# Side-chain swaps in a minibinder for an RHS repeat protein

Our target was an RHS repeat protein from Pseudomonadota.

Target sequence: FADALGNKTAYEYKTGQLAKVSHPDKTEERFDYDAEGRLLTHSDGLDRCTTWSYTAAGLLAERIDANEHTLRYRWDKLGRLIGLENENESKATFFYDPVGRLLQETGFDGLVTRYQ

Starting binder: SSERDREKFRELKAQLDELLEEAERGEISPEEAREKFAPIFLDLFKKFDPNSLGSIIAEAVMLQAQQRLNKIFARQEQ

Here is the predicted structure of the unmutated complex.
Amino acid sequence: FADALGNKTAYEYKTGQLAKVSHPDKTEERFDYDAEGRLLTHSDGLDRCTTWSYTAAGLLAERIDANEHTLRYRWDKLGRLIGLENENESKATFFYDPVGRLLQETGFDGLVTRYQ
Amino acid sequence: SSERDREKFRELKAQLDELLEEAERGEISPEEAREKFAPIFLDLFKKFDPNSLGSIIAEAVMLQAQQRLNKIFARQEQ
């Protein structure tokens, strides 16, 4: 799709994965992947870089944003997200019923949300 | 609010599940799937505070969907 001046967003792929986006204003975003095809880095049009790492099981382990703030993920044995820890050591938690429905979450601010 | 975040998350997941199902059934080409996936993927990076709980969860879902699409297309190219 083009803007009012005919400028278009362009997409470039490598090995079937989105590798570069060129915006109408000439800025570029870049994406890099590991050998398993998992996203490792994203650089936005202002050269702000975010990185991700993964557990041996292929689940997200950590994200480091452009300000060097870390986010850590915690998973249960079934691969469900049960916790997050941000750069301030604040935690978010998630609880599930035996069939995997989300019952409760606690946000980084301690706010509890319950589901039926 | 958290209700709006949950609704956005459900909608995102539904779109991704539908795309994954179409790809698994061979109903779209890899090119068509990439064209549908890219704007959804990019919207994730543009539309939310990266530190909000909703955006963090949506990002994790999106990254898992990307891995699944990559596997589907690798199978189809064999």

All structures and binding effects here are computed estimates that only experiments could confirm.

## Helices 2 and 3

We began with the starting binder as the reference and made two swaps: phenylalanine 41 to leucine and glutamate 59 to tyrosine. Phe41 had rested on target Phe31, while Glu59 hydrogen-bonded to target Trp52 and formed a salt bridge with Arg63. The prediction placed this pair below the reference. Leu41 still met target Phe31, and Tyr59 lay against Leu39 and Trp52 without those polar bonds. Losing them may have hurt, though either swap could have been responsible.

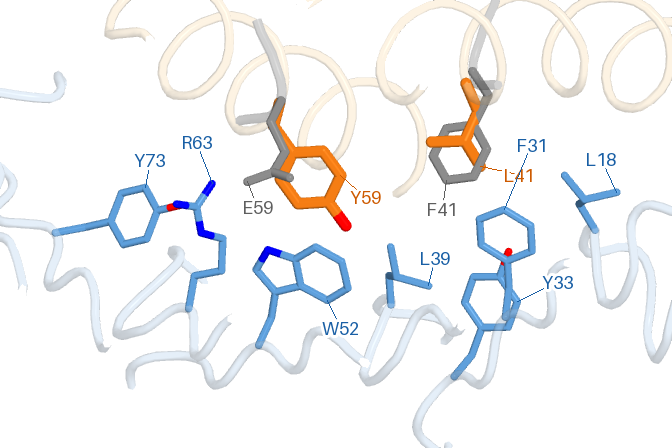
Glutamate 59 to tyrosine and phenylalanine 41 to leucine, with old side chains gray, new ones orange, and target residues, including Phe31, Trp52 and Arg63, blue. These views use one predicted model apiece and draw its polar contacts as dashes; the text counts only contacts that most of the models share.

Next came phenylalanine 41 to tyrosine, beside target Phe31, and asparagine 70 to serine. Asn70 had touched target Gln17 and bonded to the Gly37 backbone. Predicted engagement of the target stayed about the same. Tyr41 additionally reached target Leu18, and Ser70 hydrogen-bonded to Gln17. Binder Gln66 took over the backbone bond, perhaps compensating.

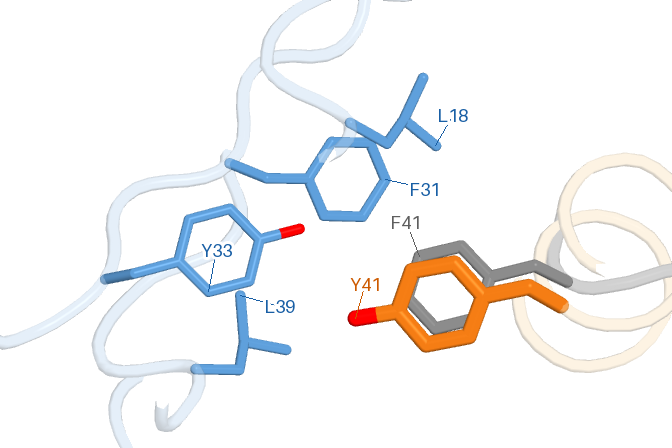
Phenylalanine 41 to tyrosine, with target Leu18, Phe31 and Tyr33.

Then we tried alanine 60 to phenylalanine, where the alanine had only grazed target Leu60. This interface was predicted to bind worse. The ring settled against target Leu60 and Trp75, but binder Arg6 lost its hold on target Tyr115. Possibly the added bulk shifted the binder.

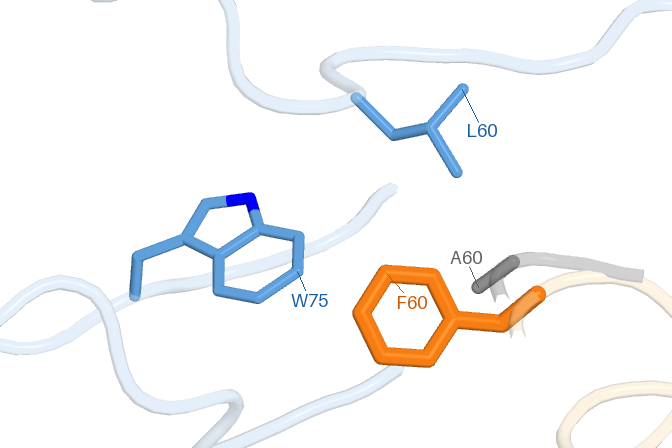
Alanine 60 to phenylalanine, with target Leu60 and Trp75.

The following trial paired lysine 46 to arginine with glutamate 59 to leucine. Lys46 had brushed target His23 and Glu29, while Glu59 held Trp52 and Arg63. The modelled interaction was roughly preserved. Arg46 gained a hydrogen bond to target His23 and a salt bridge to Glu29, whereas Leu59 kept only nonpolar contact with Trp52. Gain and loss may have cancelled.

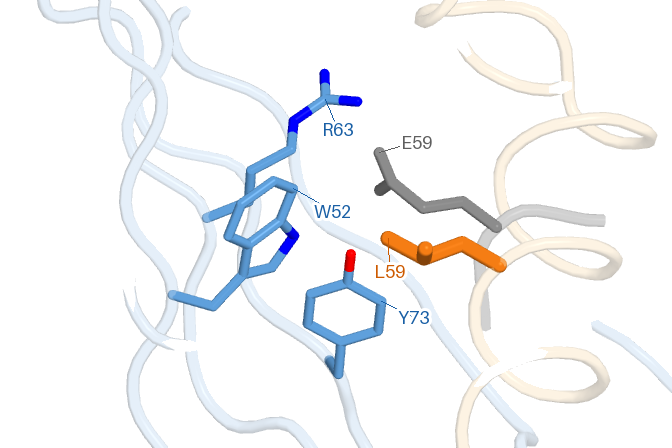
Glutamate 59 to leucine, with target Trp52, Arg63 and Tyr73.

## The amino terminus and the loop

Here we swapped serine 2 to tyrosine and proline 50 to tyrosine. Ser2 had no lasting partner, and Pro50 skimmed target Arg63. The computed change in binding was a decrease. Tyr2 reached target Leu102 and Glu105, and Tyr50 met Arg63, adding a backbone hydrogen bond. But binder Arg6 again let go of target Tyr115, and removing proline may have loosened the loop.

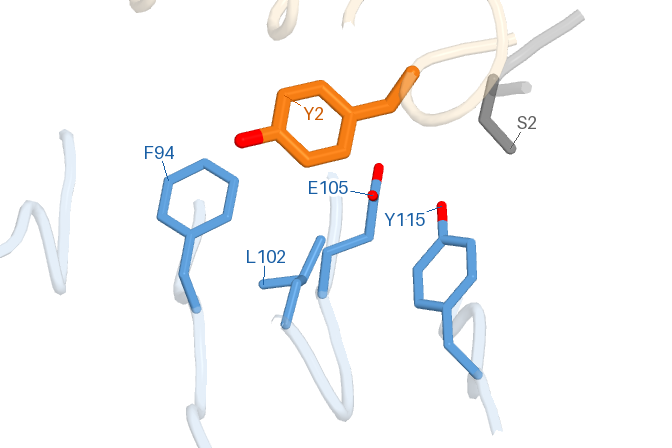
Serine 2 to tyrosine, with target Leu102, Glu105 and Tyr115, and the old binder overlaid on the new pose.

## The face of helix 2

Still working from the starting design, we changed phenylalanine 41 to glutamine and leucine 42 to histidine. Both had touched target Phe31, and the leucine also met Tyr11 and Val21. This variant was flagged as probably tighter in the prediction, and it became the reference. Gln41 made only glancing contacts, while His42 kept target Val21 and hydrogen-bonded to Glu29. Binder Ala38, Phe45 and Phe48 gained contacts too, suggesting that the helix had settled differently.

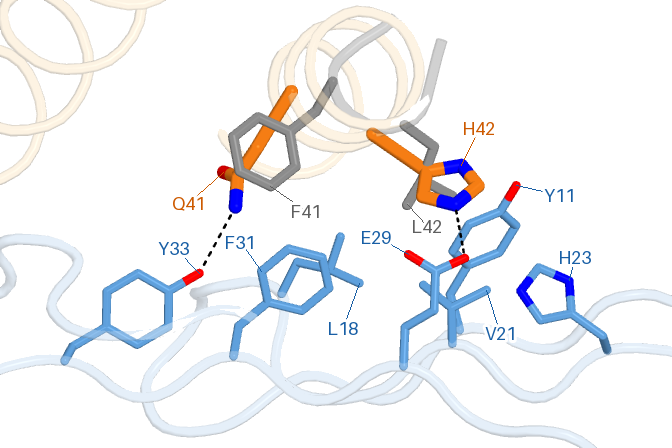
Leucine 42 to histidine and phenylalanine 41 to glutamine, with target Val21, Glu29 and Phe31.

On that background we swapped phenylalanine 45 to leucine. The ring had lain against the target's Phe31, Leu39, His42 and Trp52. The calculation put leucine above the reference, so we carried it forward. It kept all those partners except Leu39. Perhaps a smaller hydrophobic group fitted more comfortably among the target's rings.

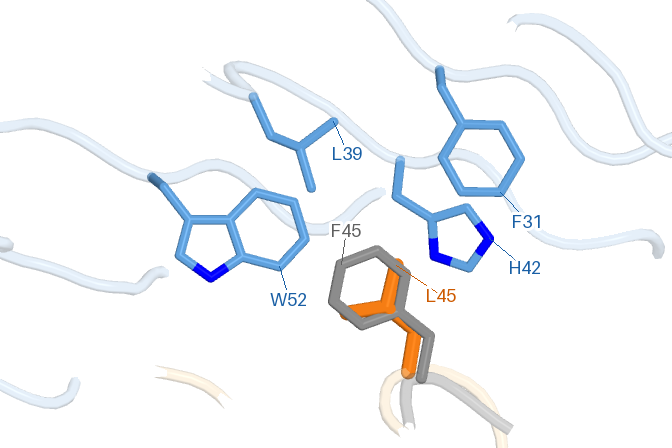
Phenylalanine 45 to leucine, with target Phe31, His42 and Trp52.

Next were arginine 10 to leucine and arginine 34 to tyrosine. Arg10 had no regular partner, and Arg34 leaned on target Tyr13 and Gly16. Predicted engagement waned. Leu10 remained unengaged, while Tyr34 traded target Tyr13 for Gln17. Binder Phe48 and Glu59 also lost packing against target Arg63, which may have contributed.

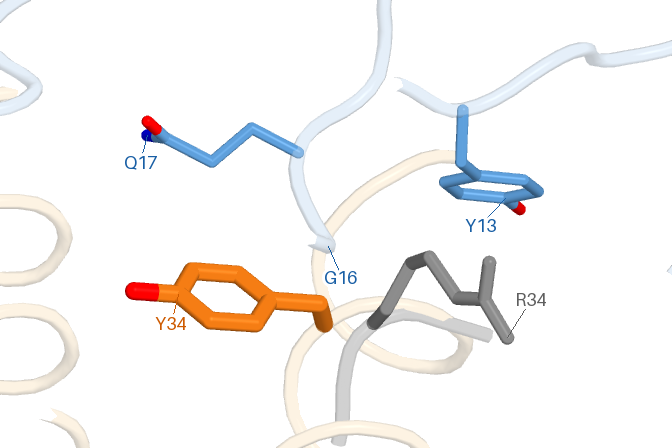
Arginine 34 to tyrosine, with target Tyr13, Gly16 and Gln17.

## The middle of helix 3

What about alanine 60 to glutamate? The alanine sat just within reach of target Leu60 and Trp75. The interface was predicted to bind much as before. Glutamate pressed against both, but the cost of placing a charge beside hydrophobic groups may have offset that contact.

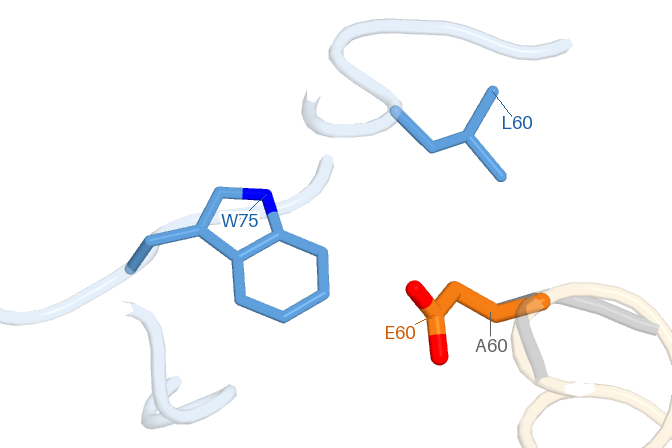
Alanine 60 to glutamate, with target Leu60 and Trp75.

One turn along, we swapped leucine 63 to tyrosine. The leucine had nestled among target Leu39, Trp52 and Leu60. The predicted interaction was greatly weakened. No reliable bound arrangement emerged, so we could only suspect that this hydrophobic patch had no room for a long, polar-tipped ring.

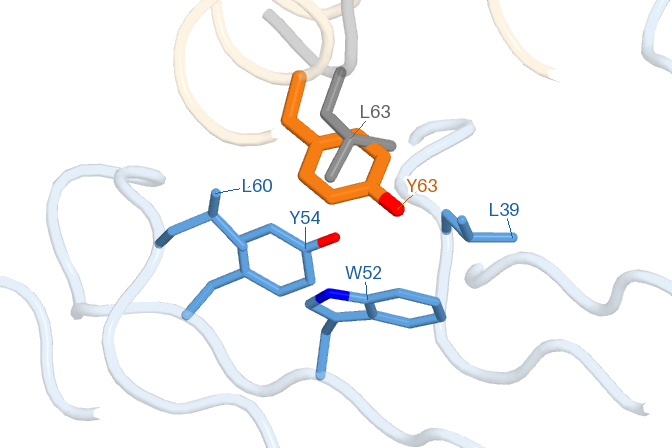
Leucine 63 to tyrosine, with target Leu39, Trp52 and Leu60.

We then combined glutamate 59 to lysine with alanine 60 to valine. Glu59 had bonded to target Trp52 and Arg63, and Ala60 grazed Leu60 and Trp75. The computed change was a large decrease in binding. Val60 met target Leu60, Tyr73 and Trp75, but Lys59 found no stable partner. Putting a positive charge near target Arg63 was a plausible cause, though it was not tested alone.

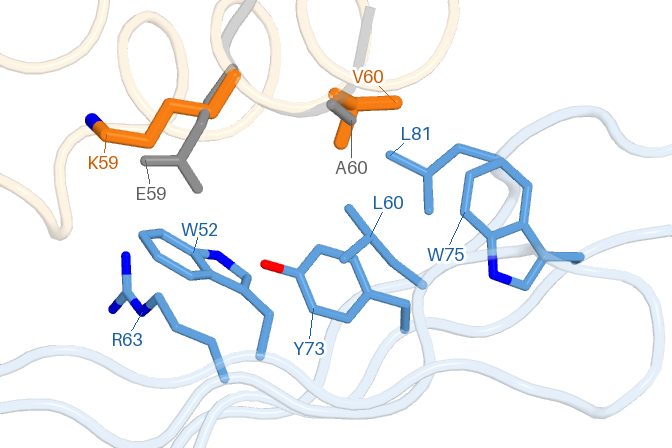
Alanine 60 to valine and glutamate 59 to lysine, with target Trp52, Arg63 and Trp75.

## Helix 2 and the target's early strands

Here the swaps were arginine 34 to valine and histidine 42 to tyrosine. Arg34 had touched target Tyr13 and Gly16. Binder His42 had rested on target Val21 and by now bonded to both Tyr11 and Glu29. The prediction flagged this pair as probably far looser. Val34 kept its position's partners, while Tyr42 bonded to target His23 and Glu29 but left Tyr11. Packing against target Arg63 also diminished, though these contacts did not clearly explain so large a drop.

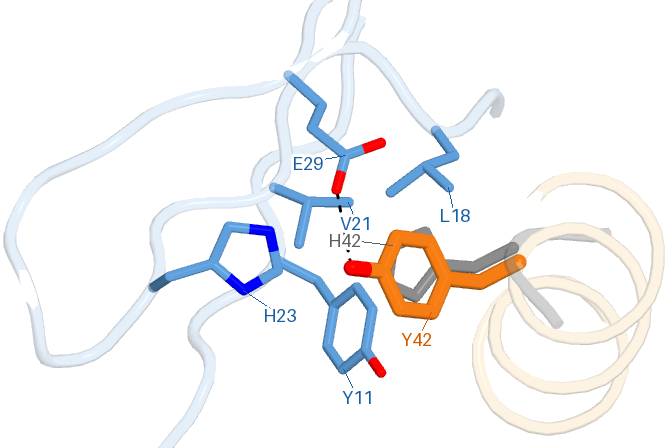
Histidine 42 to tyrosine, with target Tyr11, His23 and Glu29.

We also took histidine 42 back to leucine, replacing the ring that bonded to target Tyr11 and Glu29. The calculation placed it about level with the reference. Leu42 lay against target Tyr11, Val21 and Phe31, apparently exchanging hydrogen bonds for equally useful packing. That hinted that Gln41 had mattered more in the earlier pair, although position 45 had since changed. The histidine stayed.

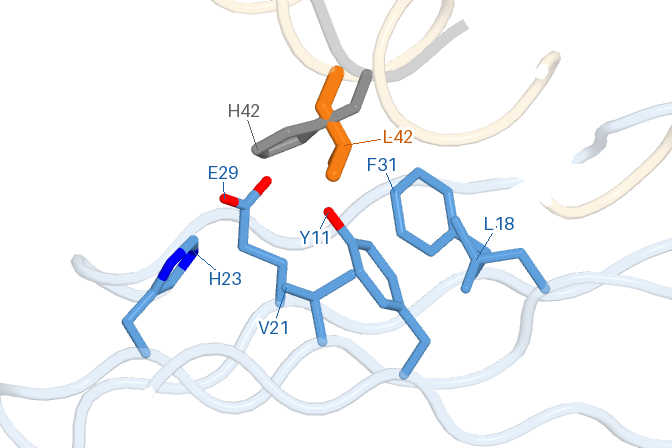
Histidine 42 to leucine, with target Tyr11, Val21 and Phe31.

## The flanks and the target's later strands

We moved to arginine 6 to phenylalanine and phenylalanine 48 to valine. The old residues had touched target Tyr115 and Arg63, respectively. Modelled engagement waned. Phe6 kept target Tyr115 and added Leu102, but Val48 scarcely reached Arg63. Losing an aromatic ring beside that positive charge may have outweighed the new contact.

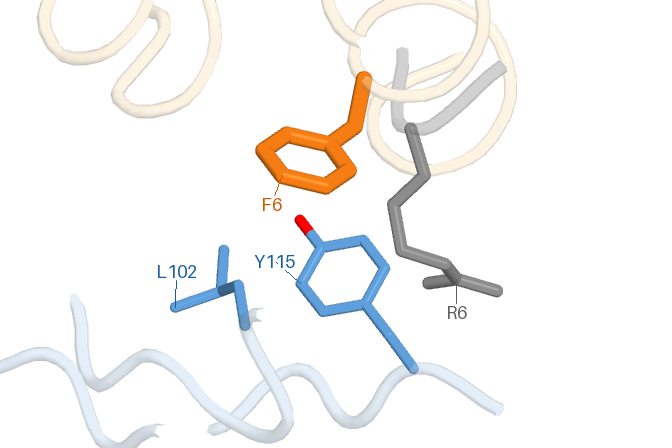
Arginine 6 to phenylalanine, with target Leu102 and Tyr115.

Arginine 34 to tyrosine then returned, alongside isoleucine 57 to arginine. Arg34 had lain on target Tyr13 and Gly16, and Ile57 on Phe94. This interface was predicted to bind better, and both swaps entered the reference. Tyr34 again met target Gly16 and Gln17, while Arg57 spanned Leu81, Phe94 and Leu102, presumably using its long hydrocarbon stem. Binder Arg6 also bonded to the target's Leu102 backbone. The earlier result with Tyr34 made Arg57 the likelier contributor, but neither was tested alone.

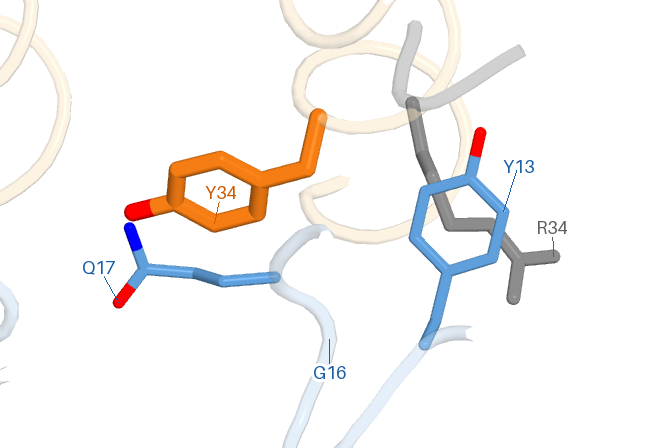
Arginine 34 to tyrosine, with target Tyr13, Gly16 and Gln17.

Next we tried glutamine 15 to alanine and alanine 60 to valine. Gln15 had no consistent partner, and Ala60 now rested on target Tyr73 and Trp75. The predicted interaction was essentially preserved. Ala15 stayed unengaged and Val60 met the same rings, so its extra bulk seemed to add little.

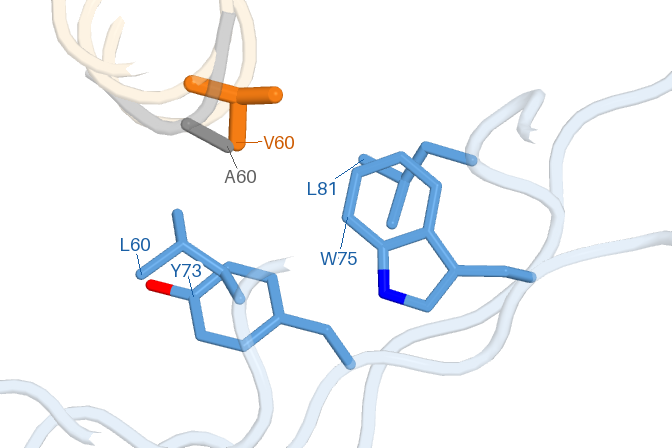
Alanine 60 to valine, with target Tyr73 and Trp75.

We swapped serine 2 to isoleucine, where the serine now touched target Tyr115. The computed change in binding was negligible. Ile2 added target Thr113, but binder Arg6, Arg57 and Ala60 lost recently gained contacts, perhaps evening things out.

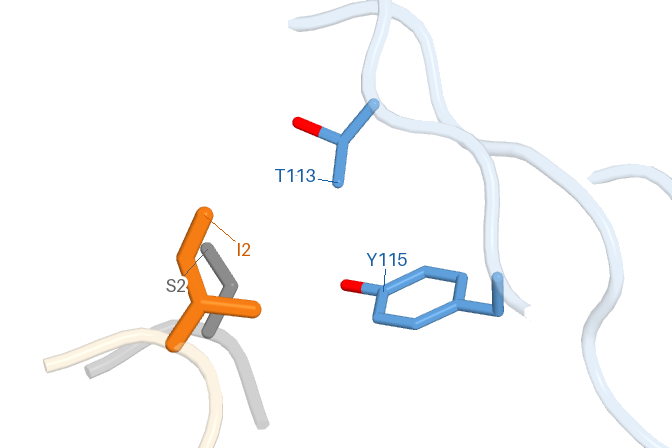
Serine 2 to isoleucine, with target Thr113 and Tyr115.

## The whole interface

The best design carried Tyr34, Gln41, His42, Leu45 and Arg57. It was predicted to bind far better than the start, with a confidently modelled interface.

Final binder: SSERDREKFRELKAQLDELLEEAERGEISPEEAYEKFAPIQHDLLKKFDPNSLGSIRAEAVMLQAQQRLNKIFARQEQ

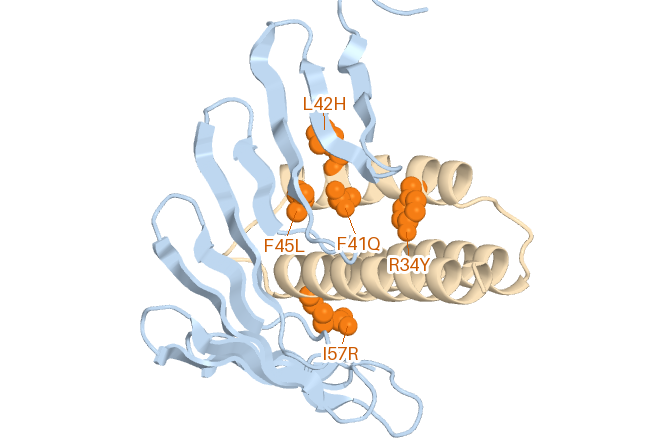
The final complex, with the target pale blue, the binder pale orange and the changed side chains as orange spheres.

So what does this target want? On binder helix 3, the predictions favored leucine at 63, against target Leu39, Trp52 and Leu60, and glutamate at 59, opposite target Arg63. Binder Leu53 and Ile56 supplied further hydrophobic contact but were never varied. Arginine at 57 was favored together with tyrosine at 34, and alanine sufficed at 60.

On helix 2, the predictions favored leucine over phenylalanine at 45, and polar glutamine at 41 with either histidine or leucine at 42. They argued against large aromatic rings at 60 and especially 63. Less certainly, because the swaps came in pairs, they discouraged lysine at 59, tyrosine at 42, and replacing binder Arg6, Phe48 or Pro50. Added contacts alone were no guarantee of tighter predicted binding.